Antibody design against a DUF1636 protein

The target was a DUF1636 domain-containing protein from Pseudomonadota, possibly a single domain of a longer chain. Its binding site spanned several strands, the adjoining loops and parts of the helices, mixing charged side chains with hydrophobic patches. The binder was an antibody Fv. No binding was measured here; all structures and effects were predicted.

Target sequence: MILYVCTTCTSDGSFVETVRKGLPELDVKAVDCMSGCTRAQTVAFRAPGKVAYLFGDITAADLPNLRTFADLYVTSPDGTFADARVLDDLRTKALARIPA

Starting binder: VH: EVQLQQSGPELVKPGASVKISCKASGYTFDDYEINWVKQSHGKSLEWIGDIDPDLGFISYNQKFKARATLTVDKSSSTAYMELRSLTSEDSAVYYCVKRDIRPDGLDGFDVWGTGTTVTVSS VL: DIVMTQSPASLAVSLGQRATISCRASKSVISYGKNKLHWYQQKPGQPPKLLIYLASNLHSGVPVRFSGSGSGTDFTLNIHPVEEEDVATYYCQHTKGSPYTFGSGTKLEIK

Backbone model:
Amino acid sequence: MILYVCTTCTSDGSFVETVRKGLPELDVKAVDCMSGCTRAQTVAFRAPGKVAYLFGDITAADLPNLRTFADLYVTSPDGTFADARVLDDLRTKALARIPA
Amino acid sequence: EVQLQQSGPELVKPGASVKISCKASGYTFDDYEINWVKQSHGKSLEWIGDIDPDLGFISYNQKFKARATLTVDKSSSTAYMELRSLTSEDSAVYYCVKRDIRPDGLDGFDVWGTGTTVTVSS
Amino acid sequence: DIVMTQSPASLAVSLGQRATISCRASKSVISYGKNKLHWYQQKPGQPPKLLIYLASNLHSGVPVRFSGSGSGTDFTLNIHPVEEEDVATYYCQHTKGSPYTFGSGTKLEIK
């Protein structure tokens, strides 16, 4: 599982380090995102064989919800969830769900 | 059976650009990262960046970000790295490398390309 | 960035003896219970080859005389018994998060 954090959607790119400190269990990558900046800050979760998720409007306040999502995503065989309430406030921030 | 075949050696002048190809075979190209690694004089290894062929996400080492461009052509299962504004410090062997990021996978750099020697001389 | 400190820089070992190579990460490389630390062997004129993945797992086709151990920040590659074909440079590397960094290498020689 990789968490991608867009650096071109923000002016200073410091959010990558905020994510690394707040989510120390994750493989975090800083990426150039050429789209999605209309709902900056964007992050994406990806693992082969699982649904990929793109979230927008992310701030430091979302880190607890991102941690909960990451823990559930690791254990989900295909990246789907029977109960969408596990996403909590992230539901409204989902920009895309990309099939495996 | 899994192979990454790279383009041949390059001899270029300072200030020029080089574009290295890396053709993958023996696996599903879209399912795995392609990473690029520089090796100076058979010693230090430096990660340049990687590309996800499926989603098109590109991550760069900040040291190379201003001068490197990673691309893929999914129809030919080929990855490319372009390096611009070359100096003598860019003389090195460049590798493309497959990484398996599956939940039960190796996570390491499991298949290395054949290597491309770049020589920058005046 | 996670800095990988590898020691020694070179090592001379008699045939049949044990070679021990150390790798230290400046931060923990654990992700969801897995040590994101790998070992590579490189012989002159060849690309690196994966030896050990996730700290302690032998890659396919690697002889059992290679072993990896450690957790968190401190890791060890052992070669026992050392054979002539083991003359190479050995690198550790982490994949905990970008940038992915390598140790400076350990050159193994037979004395």

Numbering runs sequentially along each chain. Binder residues are labelled heavy or light, and all others belong to the target.

In the starting model, heavy Glu33 and heavy Asp50 formed salt bridges with target Lys29, while heavy Asp52 and heavy Asp54 paired with Arg46. Heavy Phe57 rested on Tyr4 and Ala44, light Tyr32 reached the helix bearing Asp71, and light Ser98 hydrogen-bonded to Arg20 and Val28. Each mutant was built on, and compared with, the best design so far, called the incumbent.

Mutant 1. The substitutions were asparagine in place of heavy Asp50 and leucine in place of light Gly97; the pair was predicted to underperform the incumbent by far. Heavy Asp50, in CDR-H2, had formed a salt bridge with Lys29, and light Gly97, in CDR-L3, had grazed Asp27 and Val28. The mutant could not be placed reliably on the target. Either the lost charge or the added bulk could have been responsible.

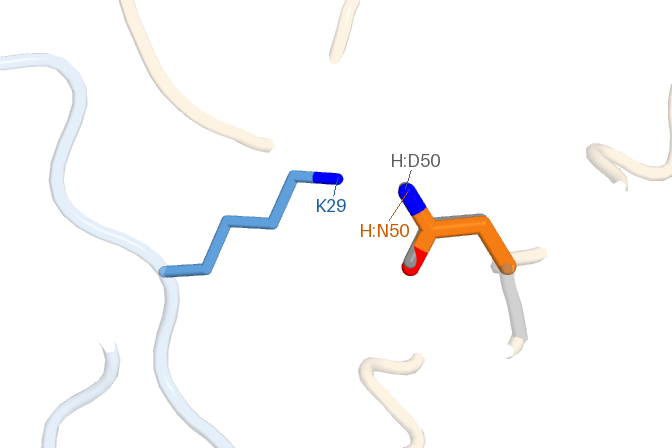
Asparagine in place of heavy Asp50 near Lys29, with the old side chain gray, the new one orange and target residues blue. Here and below, any dashes link polar atoms that lie close in one sampled model; the text goes by what most predictions agree on, which may be fewer bonds.

Mutant 2. With phenylalanine in place of heavy Asp52, predicted binding fell sharply. The CDR-H2 aspartate had lain against Arg46 and formed a salt bridge with it. No dependable binding mode emerged, suggesting that a neutral ring could not replace that pairing in the starting design.

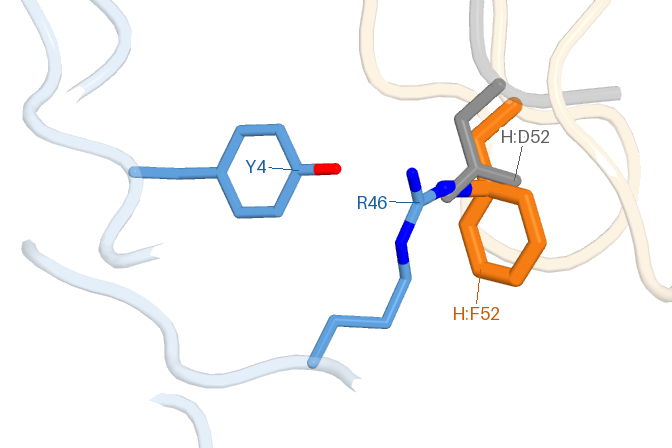
Phenylalanine in place of heavy Asp52, with target Tyr4 and Arg46.

Mutant 3. Introduced into the incumbent, histidine in place of light Thr95 and valine in place of light Gly97 produced a large loss in predicted binding. Both original CDR-L3 residues had only brushed Asp27, the glycine also Val28, and the new complex was uncertain. Glycine allows tight approaches and unusual backbone angles that valine resists, but its replacement was not tested alone.

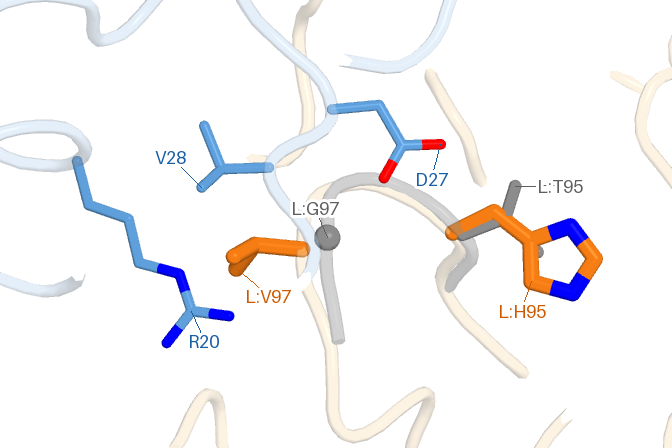
Valine in place of light Gly97 and histidine in place of light Thr95, laid onto the earlier pose, with target Arg20, Asp27 and Val28.

Mutant 4. Glutamine was tried in place of heavy Asp31; binding held about steady, per the model. This CDR-H1 position went from skimming Arg46 and Pro48 to skimming Pro48 and Gly49. Despite small shifts elsewhere, its charge appeared to matter little at the rim. The substitution was not kept.

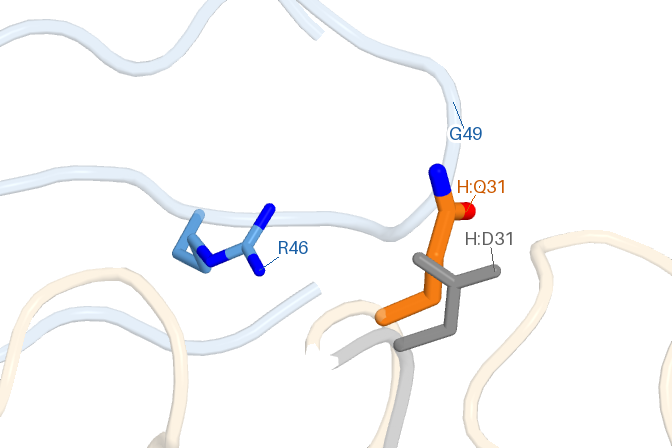
Glutamine in place of heavy Asp31, with target Arg46 and Gly49.

Mutant 5. Introducing alanine in place of heavy Ile101 and lysine in place of light Tyr100 greatly decreased predicted affinity. The CDR-H3 isoleucine had covered Ile2 and Pro48, while the CDR-L3 tyrosine had lain against Lys29 and hydrogen-bonded to it. The model found no convincing complex. Alanine offered less hydrophobic surface, and lysine may have repelled Lys29.

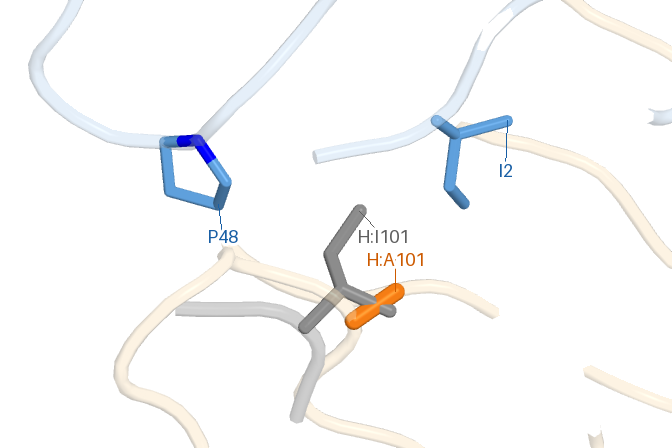
Alanine in place of heavy Ile101, laid onto the earlier pose, with target Ile2 and Pro48.

Mutant 6. Isoleucine in place of light Thr95, together with arginine in place of light Tyr100, was predicted to fall far short of the incumbent. The threonine had scarcely met Asp27, whereas the tyrosine had engaged Lys29 directly. Again the placement was unreliable. A positive charge beside Lys29 was a plausible cause, although the isoleucine could not be excluded.

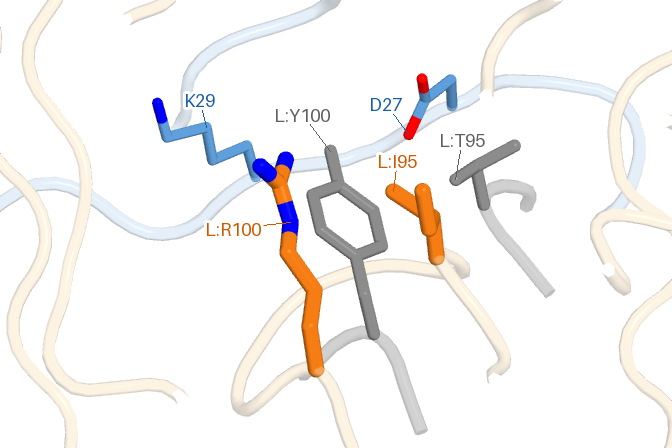
Arginine in place of light Tyr100 and isoleucine in place of light Thr95, with target Asp27 and Lys29.

Mutant 7. With tyrosine in place of heavy Ile101, predicted binding rose. The tyrosine retained the contacts with Ile2 and Pro48, extended to Met1, Arg46 and Ala47, and made a backbone-to-backbone hydrogen bond with Met1. Heavy Tyr32 also settled against Pro48, although heavy Ile58 lost its backbone bond to Asp32. The broad ring probably covered this largely nonpolar patch more fully. This mutant became the incumbent.

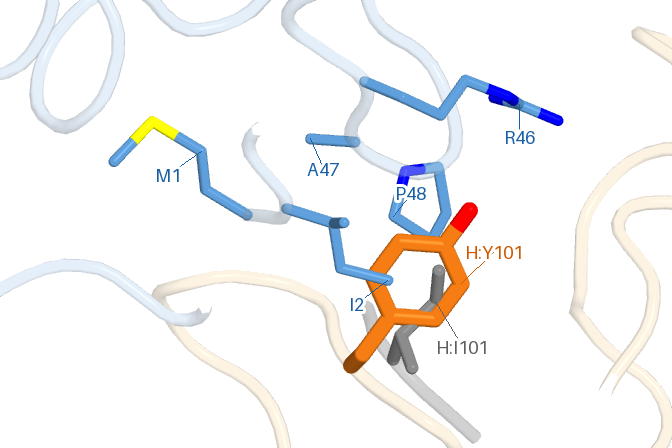
Tyrosine in place of heavy Ile101, with target Met1, Ile2, Arg46, Ala47 and Pro48.

Mutant 8. Added to the incumbent, phenylalanine in place of heavy Asp52 and threonine in place of heavy Arg102 produced a gain in predicted binding. The ring lay against Arg46 where the salt bridge had been, and heavy Glu33 now paired with that arginine. In CDR-H3, threonine only grazed Pro48, on which heavy Arg102 had rested. Heavy Ile58 also regained its bond to Asp32.

Aromatic rings can stack favorably on arginine, yet the same phenylalanine had fared badly in mutant 2. Its value evidently depended on context, perhaps on heavy Tyr101, heavy Thr102 or both. Both new substitutions were carried forward.

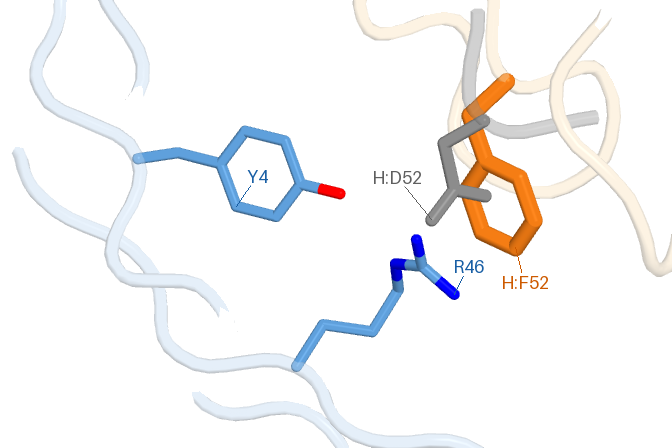
Phenylalanine in place of heavy Asp52, with target Tyr4 and Arg46.

Mutant 9. Tyrosine was tried in place of light His59; modelled binding stayed about the same. Neither residue at this CDR-L2 position made lasting contact with the target, which probably explained the indifference. The histidine was retained.

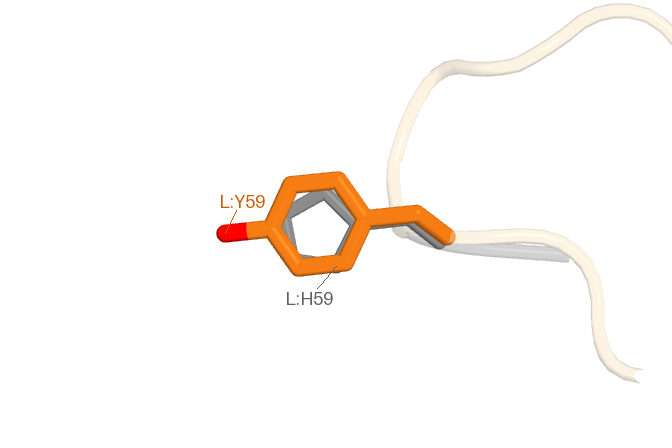
Tyrosine in place of light His59, with no target residue close enough to be drawn.

Mutant 10. Introducing asparagine in place of heavy Tyr101 and lysine in place of light Thr95 sharply decreased predicted affinity. The tyrosine had bonded to the Met1 backbone and covered Ile2 and Pro48, while the threonine had only brushed Asp27. No trustworthy complex was obtained. Small, polar asparagine seemed ill suited to that patch, though the lysine may have contributed.

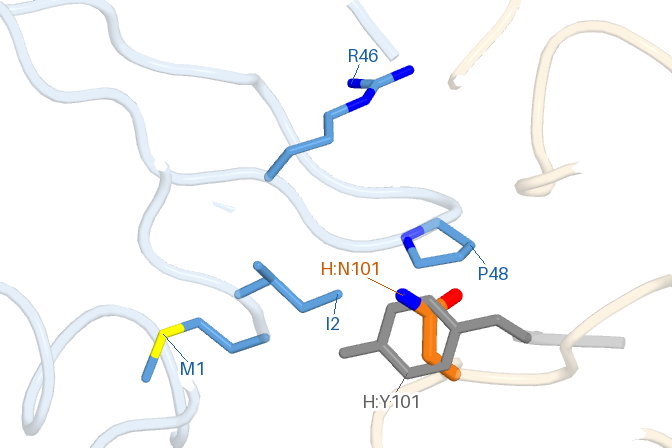
Asparagine in place of heavy Tyr101, with target Met1, Ile2, Arg46 and Pro48.

Mutant 11. The substitutions were valine in place of heavy Pro103 and glutamine in place of light Tyr32; the pair was predicted to underperform the incumbent. Valine kept the CDR-H3 proline's contact with Pro48. The CDR-L1 tyrosine had touched Met1, Glu25, Leu26, Ala70, Asp71 and Val74 and hydrogen-bonded to Asp71, but glutamine reached only Met1 and Leu26. Losing the helix contacts was the likelier cause, though removing proline may also have loosened its loop.

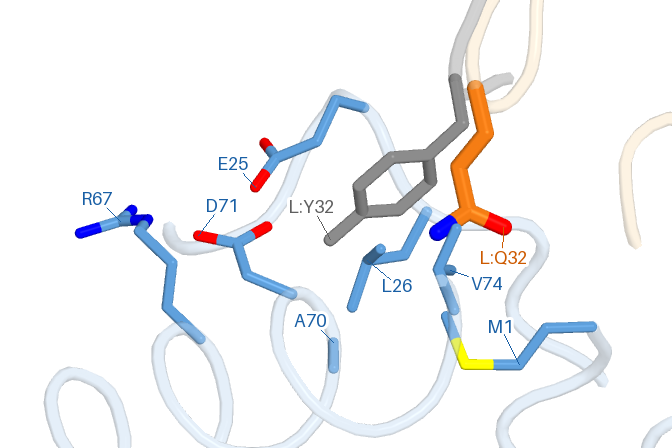
Glutamine in place of light Tyr32, with target Met1, Glu25, Leu26, Arg67, Ala70, Asp71 and Val74.

Mutant 12. With isoleucine in place of heavy Tyr101, predicted binding fell steeply. Isoleucine still touched Ile2 and Pro48, but the hydrogen bond to Met1 vanished, as did the salt bridge from heavy Glu33 to Arg46. A new pairing of heavy Arg99 with Asp27 did not compensate. This single reversion confirmed the tyrosine's contribution in the model and suggested that it supported the arrangement around Arg46.

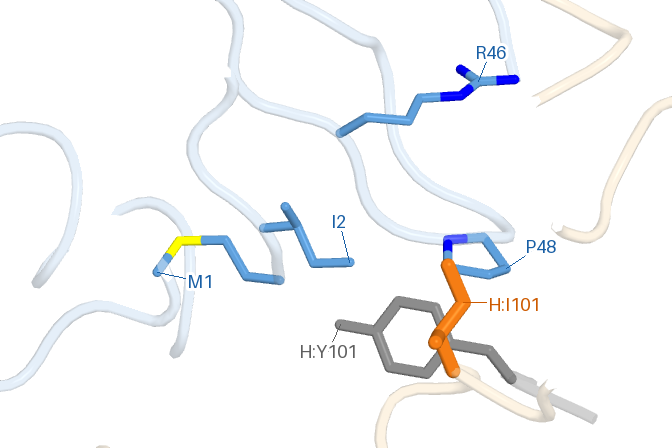
Isoleucine in place of heavy Tyr101, with target Met1, Ile2, Arg46 and Pro48.

Mutant 13. Introduced into the incumbent, arginine in place of light Tyr32 and aspartate in place of light Tyr100 produced a large loss in predicted binding. The first tyrosine had bonded to Asp71 and the second to Lys29, so both new charges looked complementary. Nevertheless, the complex could not be modelled with confidence. Charge matching apparently did not make up for the shape and surface of one or both rings.

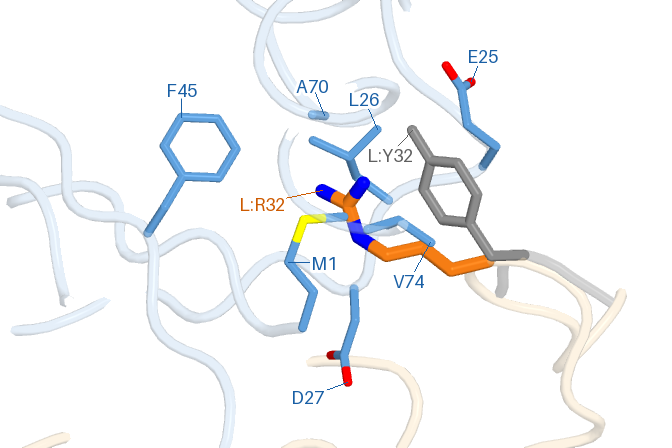
Arginine in place of light Tyr32, laid onto the earlier pose, with target Met1, Glu25, Leu26, Asp27, Phe45, Ala70 and Val74.

Mutant 14. Leucine was tried in place of heavy Ile58, with serine in place of light Tyr32; binding dropped heavily, per the model. The CDR-H2 isoleucine had bonded to Asp32 through its backbone, which leucine could in principle also do. Serine kept a hydroxyl but lacked the tyrosine's reach toward Asp71, making it the stronger suspect. With no reliable placement, this remained an inference.

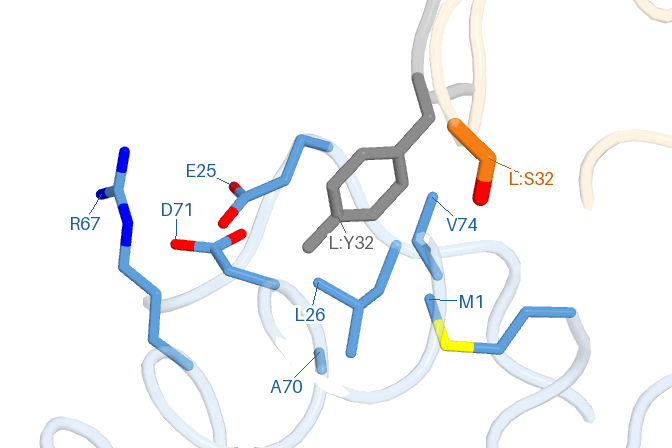
Serine in place of light Tyr32, laid onto the earlier pose, with target Met1, Glu25, Leu26, Arg67, Ala70, Asp71 and Val74.

Mutant 15. Introducing arginine in place of heavy Thr102 and aspartate in place of light Ser98 greatly decreased predicted affinity. Arginine restored the packing on Pro48, and the CDR-L3 aspartate gained a salt bridge with Arg20 but lost the serine's backbone bond to Val28. Heavy Tyr101 also lost its bond to Met1, and light Tyr32 drew away from Ala70 and Asp71. These losses apparently outweighed the gains, though neither substitution could be singled out.

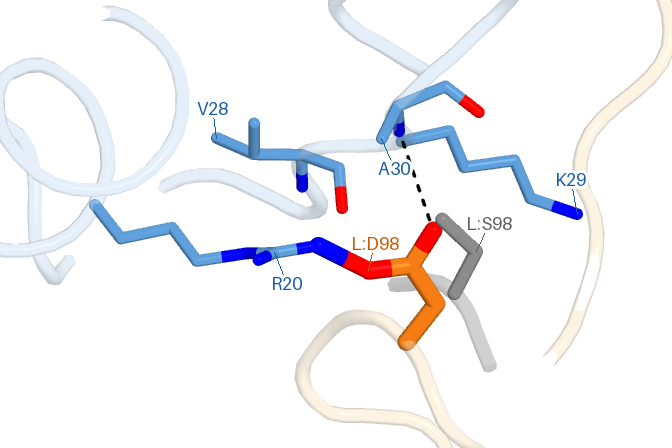
Aspartate in place of light Ser98, with target Arg20, Val28, Lys29 and Ala30.

Mutant 16. Serine in place of heavy Asp100, together with isoleucine in place of light Lys34, was predicted to outperform the incumbent. Neither position, in CDR-H3 and CDR-L1 respectively, held a steady target contact before or after, so contacts did not explain the result. Removing the charges may have altered loop shape or longer-range electrostatics. Both substitutions were kept.

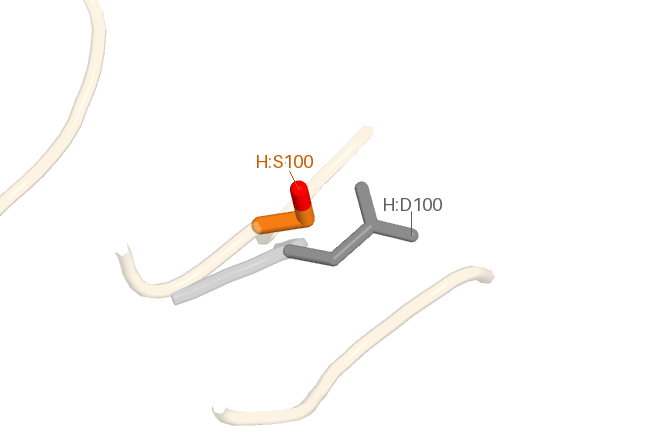
Serine in place of heavy Asp100, with no target residue close enough to be drawn.

Mutant 17. With glycine in place of light Ser31, predicted binding stayed roughly level. The CDR-L1 serine's hydrogen bond to the Glu25 backbone was lost, while light Lys96 gained a bond to the Leu26 backbone and a salt bridge with Asp27. These changes may have offset one another. The incumbent was retained.

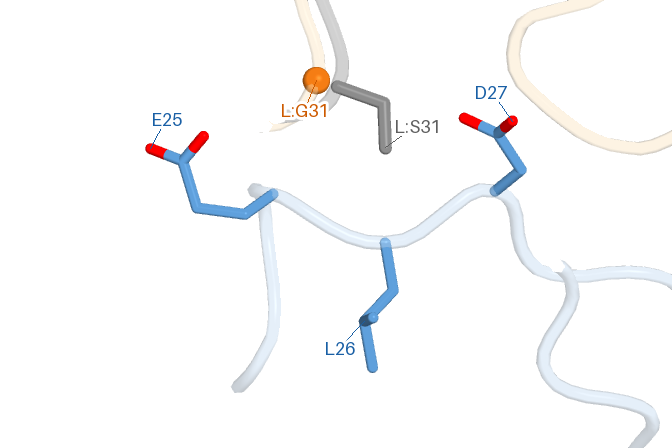
Glycine in place of light Ser31, with target Glu25, Leu26 and Asp27.

The best design overall was mutant 16, carrying heavy Phe52, heavy Ser100, heavy Tyr101, heavy Thr102 and light Ile34. It was predicted to bind far better than the starting antibody, with a confidently modelled interface.

Final binder: VH: EVQLQQSGPELVKPGASVKISCKASGYTFDDYEINWVKQSHGKSLEWIGDIFPDLGFISYNQKFKARATLTVDKSSSTAYMELRSLTSEDSAVYYCVKRSYTPDGLDGFDVWGTGTTVTVSS VL: DIVMTQSPASLAVSLGQRATISCRASKSVISYGINKLHWYQQKPGQPPKLLIYLASNLHSGVPVRFSGSGSGTDFTLNIHPVEEEDVATYYCQHTKGSPYTFGSGTKLEIK

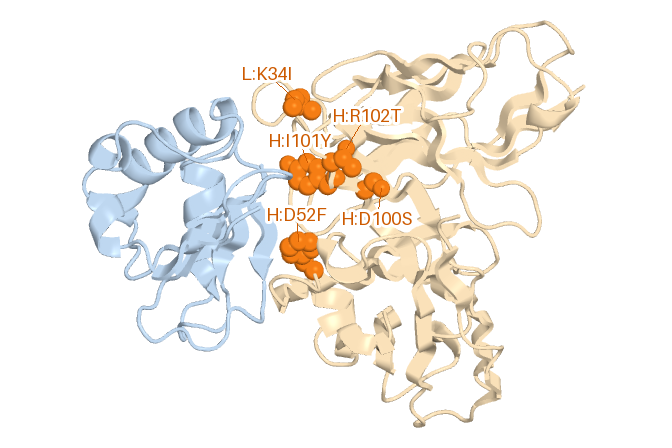
The whole final complex, with the target pale blue, the binder pale orange and side chains differing from the start as orange spheres.

For this target, the predictions favored aromatic side chains around an acidic center. The clearest preference was tyrosine at heavy 101, covering Ile2 and Pro48 and bonding to Met1. Heavy Phe52 suited Arg46, but was favored only alongside heavy Tyr101 and heavy Thr102. At the center, Lys29 was met by the carboxylates of heavy Glu33 and heavy Asp50 and by a hydrogen bond from light Tyr100. Heavy Phe57 covered Tyr4, Met34 and Ala44, though it was never varied.

Less directly, since the evidence came from paired substitutions, the predictions favored tyrosine at light 32 to span Leu26 and the Asp71 helix, and small residues at light Gly97 and light Ser98, whose backbones bonded to Asp27 and Val28. Uncharged residues at heavy 100 and light 34 helped as a pair, for unclear reasons. The changes to avoid, by these predictions, were shrinking the interface tyrosines, placing a charge at light 100, enlarging light Thr95 or light Gly97, and trading close packing or backbone hydrogen bonds for a prospective salt bridge.